The starting design is a 117-residue nanobody that sits against a WbqC-like protein from Bacillales, with all three CDRs meeting a patch of helices and loops.

Target sequence: MKCAIMQPTYLPWAGYFSLLSSVDSFVFLDDVQFSRRSWQQRNRILFNNQEQYLTVPILKGGKDKQLISEVRIDNTKPWRRKHIQTLKQAYMKHPYGKEIVFLLEECINSDHKLLGDLNISIIRKIAKKLDLHPTFHLSSELPMKGRKSAYLINICHYLNMDTYISPPGSKVYIEEEGLFSESDIGLAYHQYHPKPYTQIGSSSFISHLSIVDMLANLGPEATKKALKEGSK

Starting nanobody: QVQLVESGGGLVQAGGSLRLSCAASGINFKYSLMAWYRQDPGKQRALVARIALRGKAKYDDSVKGRFTISRDNAKNTVHLQMNSLKPEDTAVYYCNAYSLVESENYWGQGTQVTVSS

Predicted starting complex, target first:
């Protein structure tokens, strides 16, 4: 049984879903510190031949630091309408644009008050569209707390997982701690190598955009195939 | 407060056996990596054996095949069965717990094992 543990992010890129597709359980790590102007609240799309950010506005917390699970969306700003309009303008005429924009419109128009809930809702809907069905969990709902490798191992143990599949960005601290080698949880690193696809709106391929760009150009079936081929 | 209490040490002749026990309290034992270390006179503590949450064990090469680490999560105890003891096994043996919940190491006070030739 394989497990991945990742912070919920806004409109994640294909690598996020490649990792999600490689595991039996996927844990949203929402009980860790929120980082402003990170992928937790924004991502990039291709519009007018340029990368453009879509950023979800947030309310400042009552303290200087807050957990991802505590972050409130600033719904006094018209961000939902602005994001939907931008997605329509960027993608509605793409081969699969209508399908993907309608999916996103439904997600974005849901009355989520918390940023984590919005992100998780979108990720789950996109995963379903891609026919990806891991068992989902939230770390904030588990009966434990922690950080770094000890927390990852503890979560895997609690969920009766055998192997942790890590994103590559965690490699440095995981290897420095060396704790997985002393545990009975296996460790492997996920590799996703983005390959060019027919990308409307740019003269040269722009990688690492939101998966929305890939979905709008290729559709769900071809996107799922590309996730598998990029993880080889 | 966390307490690790070792017992079962003593004097034994070469070729003999001892069973060390460590009783843990004040710790989430089920979610702790448990280990035995030993400290030779004038040296630093060295790992003897470690047991993970589900019972996967690792041993120092010098004790492999002679020592067996085990844990009882119901009694919050970890054991070290030491067979075919040699004079070079003479040391103070320490119980160690690494809590995955708190990311902290805890140590017992140690128990003396003396193996006479």
């Amino acid at each position: 049984m394989k497990c991945a543990i990742m912070q919920p992010t806004y409109l994640p890129w294909a690598g996020y879903f490649s990792l999600l597709s490689s595991v039996d359980s996927f844990v949203f790590l929402d009980d860790v510190q929120f980082s402003r102007r990170s992928w937790q609240q924004r991502n990039r799309i291709l519009f007018n031949n340029q990368e453009q950010y879509l950023t979800v506005p947030i309310l400042k917390g009552g303290k200087d630091k807050q957990l991802i699970s505590e972050v409130r969306i600033d719904n006094t700003k018209p961000w939902r309408r602005k994001h939907i309009q931008t997605l329509k303008q960027a993608y509605m005429k793409h081969p699969y644009g209508k399908e993907i924009v309608f999916l996103l419109e439904e997600c974005i128009n849901s009355d989520h008050k918390l940023l984590g809930d919005l992100n998780i809702s979108i990720i789950r809907k996109i995963a379903k569209k891609l026919d990806l069905h891991p068992t989902f969990h939230l770390s904030s709902e588990l009966p434990m707390k922690g950080r770094k490798s000890a927390y990852l191992i503890n979560i895997c143990h609690y969920l009766n997982m055998d192997t942790y599949i890590s994103p590559p960005g965690s490699k440095v601290y995981i290897e420095e701690e060396g704790l997985f080698s002393e545990s009975d949880i296996g460790l492997a690193y996920h590799q996703y190598h983005p390959k060019p696809y027919t990308q409307i709106g740019s003269s040269s391929f722009i990688s690492h955009l939101s998966i929305v760009d890939m979905l709008a150009n290729l559709g769900p079936e071809a996107t799922k195939k590309a996730l598998k081929e990029g993880s080889k | 407060q966390v307490q690790l209490v070792e017992s079962g040490g003593g004097l034994v002749q070469a070729g003999g056996s001892l069973r060390l026990s460590c009783a843990a309290s004040g710790i989430n034992f089920k979610y702790s990596l448990m280990a035995w270390y030993r400290q030779d006179p004038g040296k630093q503590r060295a790992l003897v054996a470690r047991i993970a949450l589900r019972g996967k064990a690792k041993y120092d090469d010098s004790v492999k095949g002679r020592f067996t680490i085990s844990r009882d999560n119901a009694k919050n105890t970890v054991h070290l069965q030491m067979n075919s003891l040699k004079p070079e096994d003479t040391a103070v043996y320490y119980c160690n717990a690494y809590s995955l919940v708190e990311s902290e190491n805890y140590w017992g006070q140690g128990t003396q094992v003396t193996v006479s030739s």

Every structure and change in binding described here is computed, and none has been measured. Numbering runs sequentially along each chain, with no antibody scheme, so residues numbered above 117 always belong to the target.

In CDR2, R50, A52, L53, R54, K56 and K58 face target H157 and an acidic surface that includes D162, E182 and D184. Y31 of CDR1 rests on target N154 and H157. In CDR3, Y98 lies against target L179, and L100 against A150, I153 and N154.

The first candidate is R54->K + S103->D. R54 forms a salt bridge with target D162 and hydrogen bonds with H157, the M161 backbone and, through its own backbone, D184. S103 grazes target A150. Predicted affinity after these changes is greatly reduced, and no reliable pose emerges. Lysine keeps the charge but may be unable to reproduce arginine's hydrogen bonds, though the added aspartate could also be responsible.

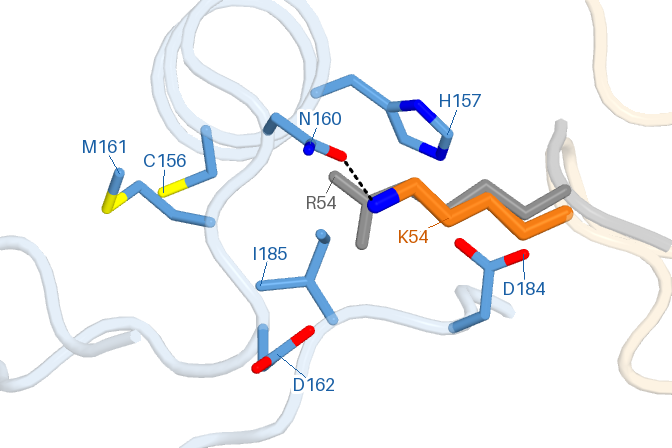
R54->K near target H157, D162 and D184, with the old side chain gray, the new one orange and target residues blue. These views use one predicted model apiece and draw its polar contacts as dashes; the text follows the consensus of the predictions, so the two can differ.

K58->P + L100->D replaces a lysine bonded to the target's S181 backbone and the leucine lying on A150, I153 and N154. The pair severely compromises predicted affinity, leaving the binder's placement uncertain. Proline may strain the backbone, and aspartate probably suits the partly nonpolar patch poorly.

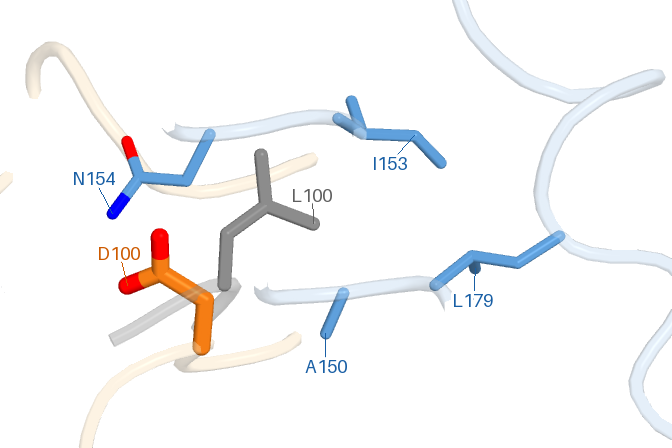
L100->D overlaid on the earlier pose, beside target A150, I153 and N154.

R54->I changes only the arginine that links target H157, M161, D162 and D184. In the model, this variant looks like neither a better nor a worse binder than the start, which remains the working design. It adopts a different pose, with I54 against target N160, so the tie does not show that isoleucine can do arginine's job.

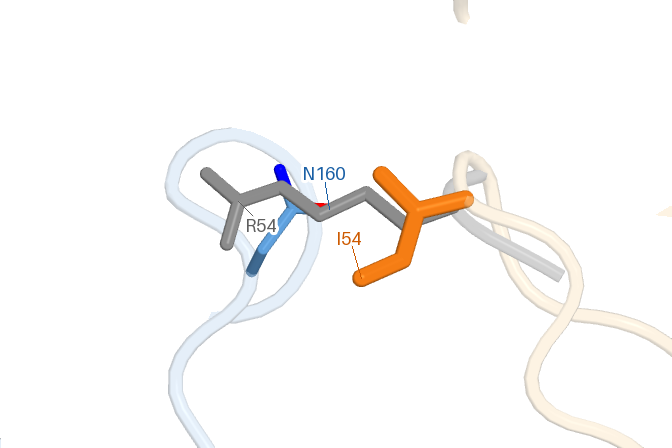
R54->I beside target N160, with the old binder superposed on the new pose.

L53->N alters a CDR2 leucine resting on target H157. The predicted binding outlook is positive, and this becomes the working design. N53 keeps that contact, adds a hydrogen bond to H157 and bonds to D184 through its backbone. Binder K56 also gains a backbone bond to D184, while L100 loses its packing on N154. The added polar contacts probably account for the gain.

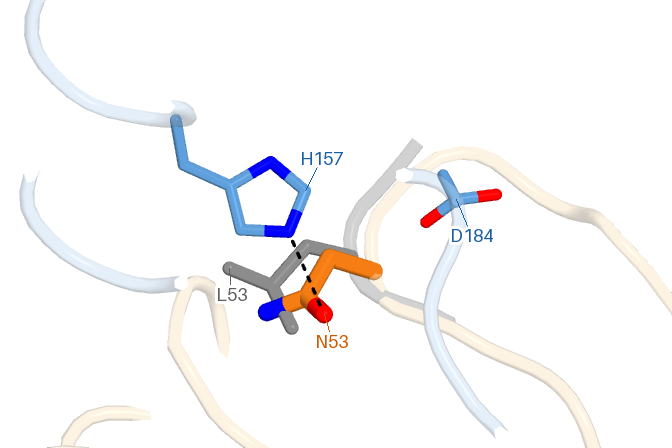
L53->N with target H157 and D184.

Y31->S + L33->D + V101->E removes the ring on target N154 and H157, along with light contacts from L33 to L179 and E182 and from V101 to K145 and N154. The modelled hold becomes far looser, with no dependable pose. Lost packing or repulsion between D33 and target E182 could be the cause.

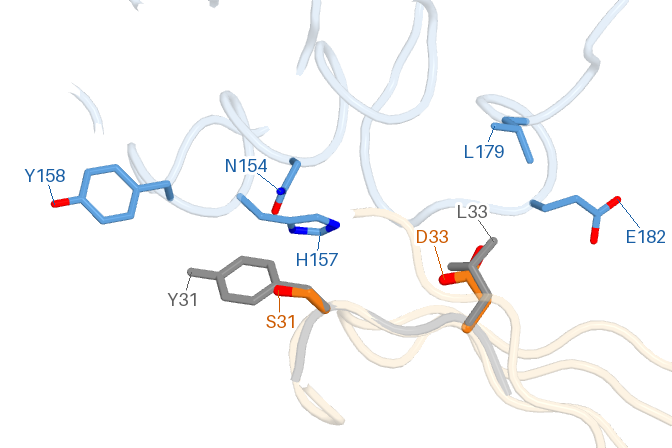
Y31->S + L33->D on the earlier pose, near target N154, H157 and E182.

In L33->R + N53->H + L100->I, the outgoing L33 brushes target L179 and E182, N53 bonds to H157 and D184, and L100 rests on A150. Computed affinity drops sharply. With no trustworthy structure, the contacts cannot say which change is responsible.

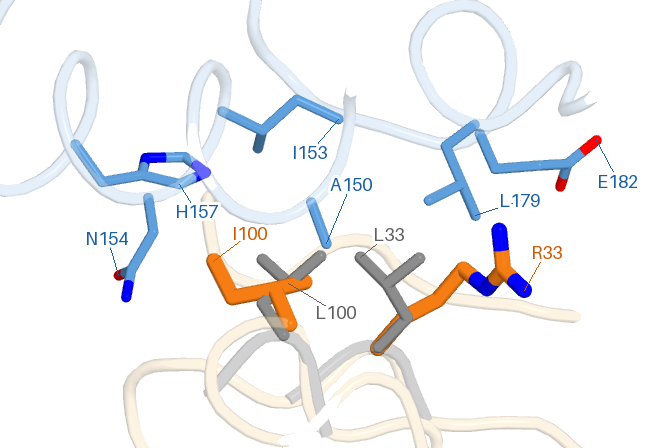
L100->I + L33->R on the earlier pose, near target A150, L179 and E182.

R54->V + K58->I + Y98->F alters the arginine bridging to target D162, a lysine now engaging both S181 and E182, and the tyrosine on L179. These changes badly compromise expected affinity, and the pose is unresolved. Taking two positive charges away from an acidic surface is a plausible reason.

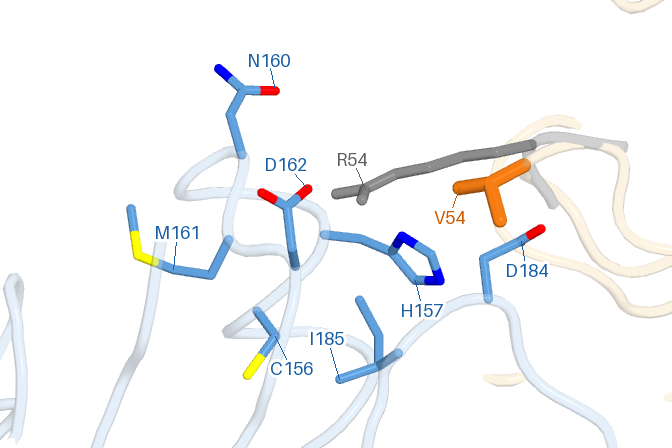
R54->V on the earlier pose, among target H157, D162 and D184.

L33->F + R50->K + N53->R changes the leucine skimming target L179 and E182, the arginine paired with E182, and the asparagine bonded to H157 and D184. The variant is predicted to be a better binder, and all three changes carry forward. F33 lies against target E182 and S183, and K50 keeps the salt bridge. R53 loses the hydrogen bond to H157 but retains its packing there and its backbone bond to D184. Elsewhere, binder Y31 trades H157 for M144, K56 bonds to the S181 backbone, and the L100 backbone bonds to N154. Fuller packing by F33 may help, though the changes share the credit.

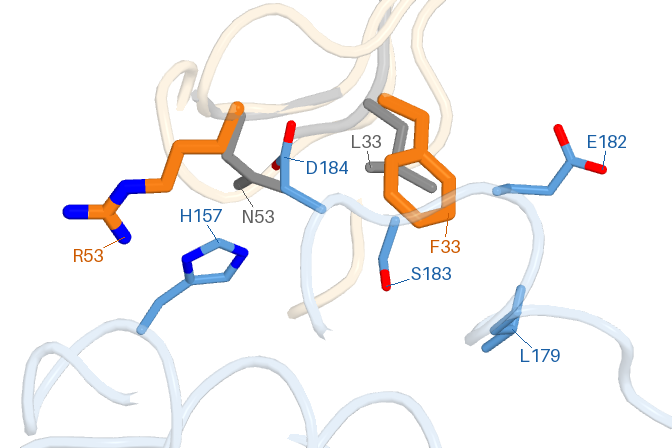
N53->R + L33->F with target H157, E182, S183 and D184.

R53->L + R54->W + K58->T replaces three basic residues, whose target partners include H157, D162 and E182 respectively. The predicted binding outlook is strongly negative, with no credible docking. Losing the salt bridges at 54 and 58 probably matters, and tryptophan may fit poorly.

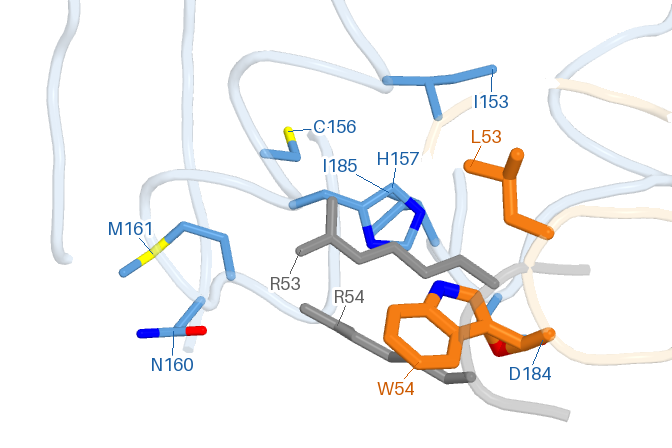
R54->W + R53->L near target H157, M161 and D184.

Y31->F + A52->P + K58->Y affects the tyrosine on target M144 and N154, the alanine on S183, and the lysine bound to S181 and E182. It leaves the computed hold much looser and the placement unclear. Proline may distort CDR2, and tyrosine cannot supply the salt bridge.

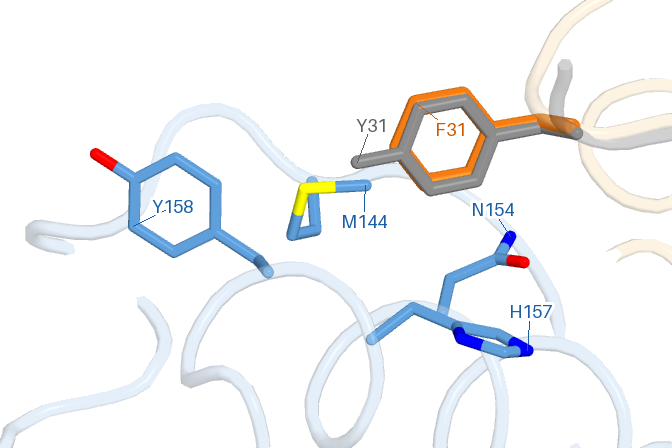
Y31->F on the earlier pose, beside target M144 and N154.

R54->S shortens the side chain that reaches target H157, M161 and D162. Predicted affinity is greatly reduced, and no clear pose is found. This single change suggests that the working design depends on arginine's reach and charge.

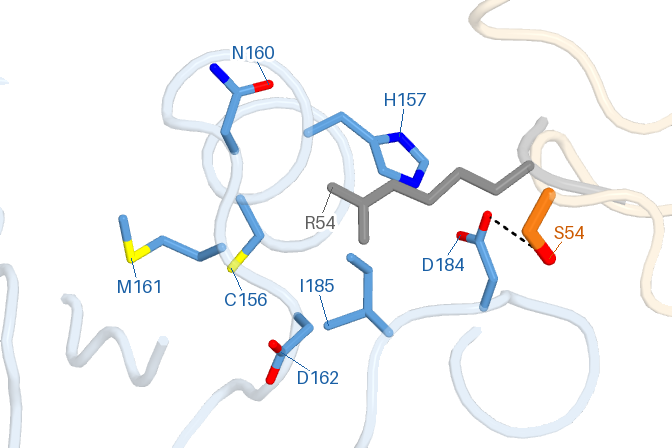
R54->S with target H157, M161, D162 and D184.

Y98->F + L100->T + V101->L reworks CDR3, where Y98 meets target L179, L100 meets A150 and N154, and V101 grazes K145, G146 and N154. The combination compromises predicted affinity. T100 keeps the leucine's contacts and adds a hydrogen bond to N154, but F98 only skims L179 and L101 makes little contact. The extra bond apparently does not offset weaker packing.

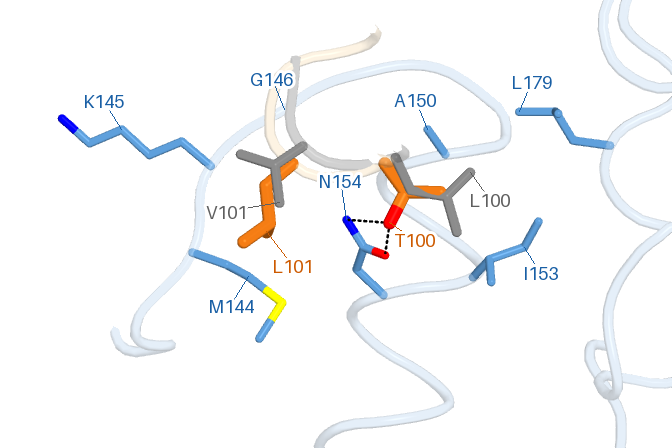
L100->T + V101->L near target M144, K145, A150 and N154.

L100->F enlarges the residue that sits on target A150 and bonds through its backbone to N154. In the model it looks like a far worse binder than the working design, with no settled pose. The ring may be too bulky for the space beside this helix.

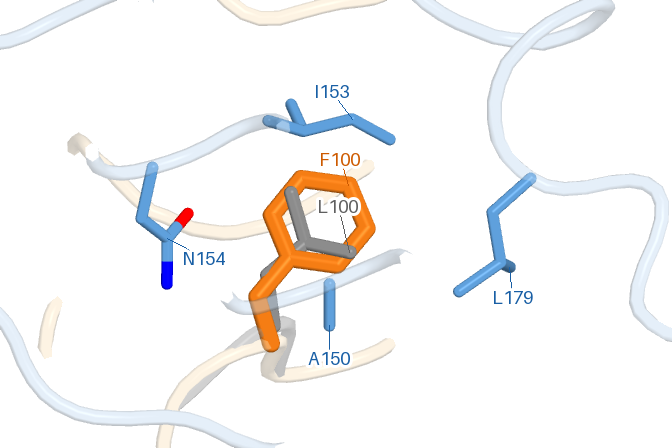
L100->F on the earlier pose, against target A150, I153 and N154.

Y98->R + L100->Y replaces the CDR3 residues lying on target L179 and A150. The computed binding outlook is very poor, and the new contacts cannot be assigned. A ring at 100 may again cause crowding, while arginine brings charge to a nonpolar contact.

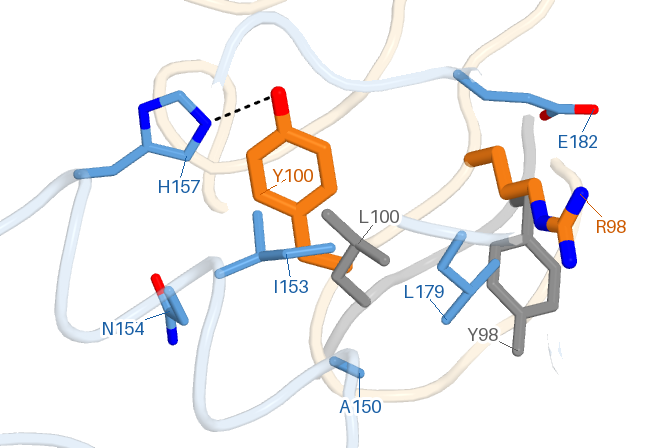
L100->Y + Y98->R near target A150, N154 and L179.

K50->S + R54->H + V101->G changes the salt-bridge partners of target E182 and D162, plus the valine near K145. The predicted hold is far looser, without a convincing pose. Loss of both charge pairs is a likely explanation.

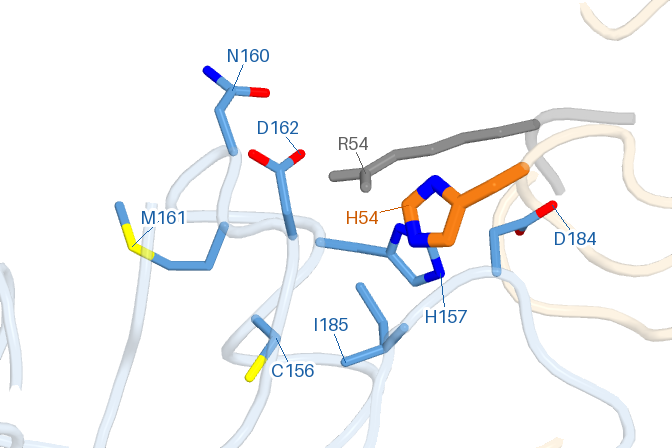
R54->H on the earlier pose, near target H157, D162 and D184.

F33->V removes the CDR1 ring lying on target E182 and S183. Expected affinity falls steeply, and the binder cannot be placed reliably. Valine is probably too short to cover that surface, which supports a role for the ring.

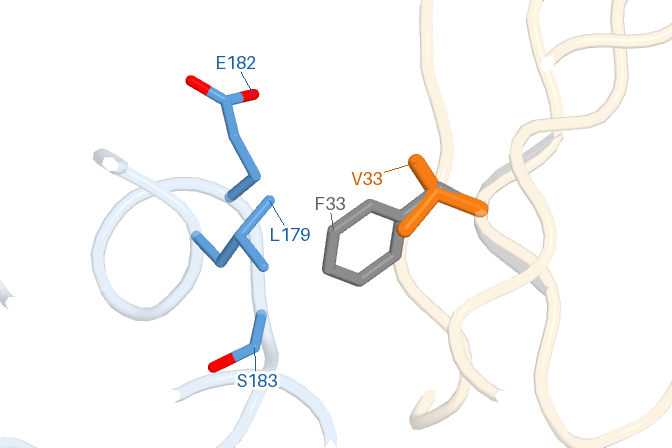
F33->V on the earlier pose, with target L179, E182 and S183.

G55->H + V101->W changes a glycine whose backbone bonds to target D184 and the valine in light contact with K145, G146 and N154. The pair boosts predicted affinity and is kept. H55 loses that bond and only brushes D184, while W101 settles against target M144 and K145. The broad indole plausibly supplies the gain, although neither change is tested alone.

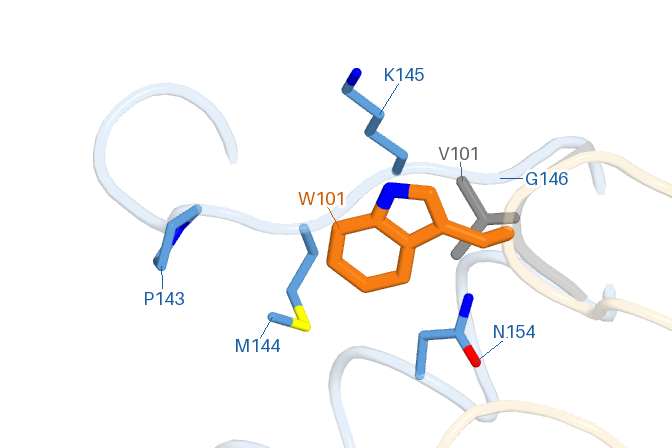
V101->W with target M144, K145, G146 and N154.

The best design overall carries L33->F + R50->K + L53->R + G55->H + V101->W. It is predicted to bind far better than the start, and its interface is modelled with confidence.

Final nanobody: QVQLVESGGGLVQAGGSLRLSCAASGINFKYSFMAWYRQDPGKQRALVAKIARRHKAKYDDSVKGRFTISRDNAKNTVHLQMNSLKPEDTAVYYCNAYSLWESENYWGQGTQVTVSS

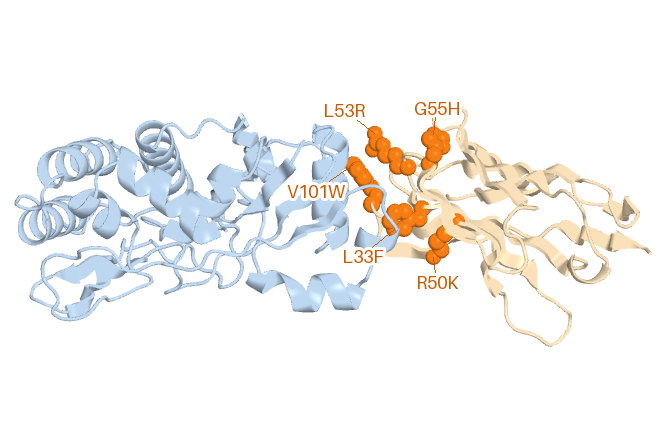
The final complex, with the target pale blue, the binder pale orange and side chains that differ from the start as orange spheres.

Against this target, the predictions favor a basic CDR2 facing the acidic patch. Arginine at binder position 54 ties together target H157, M161, D162 and D184. Positive side chains at 50 and 58 pair with E182, and K56 bonds along the S181 to D184 stretch. Position 53 does well with asparagine or, alongside F33 and K50, arginine against target H157.

Around this core, the predictions favor fitted packing: Y31 on target M144 and N154, F33 on E182 and S183, Y98 on L179, leucine at 100 on A150, and probably tryptophan at 101 on M144 and K145. They disfavor shrinking F33, putting a ring at 100, and replacing R54, where only isoleucine breaks even, and in a different pose. Prolines in CDR2 and added acidic residues also look best avoided, though that evidence comes only from combined changes.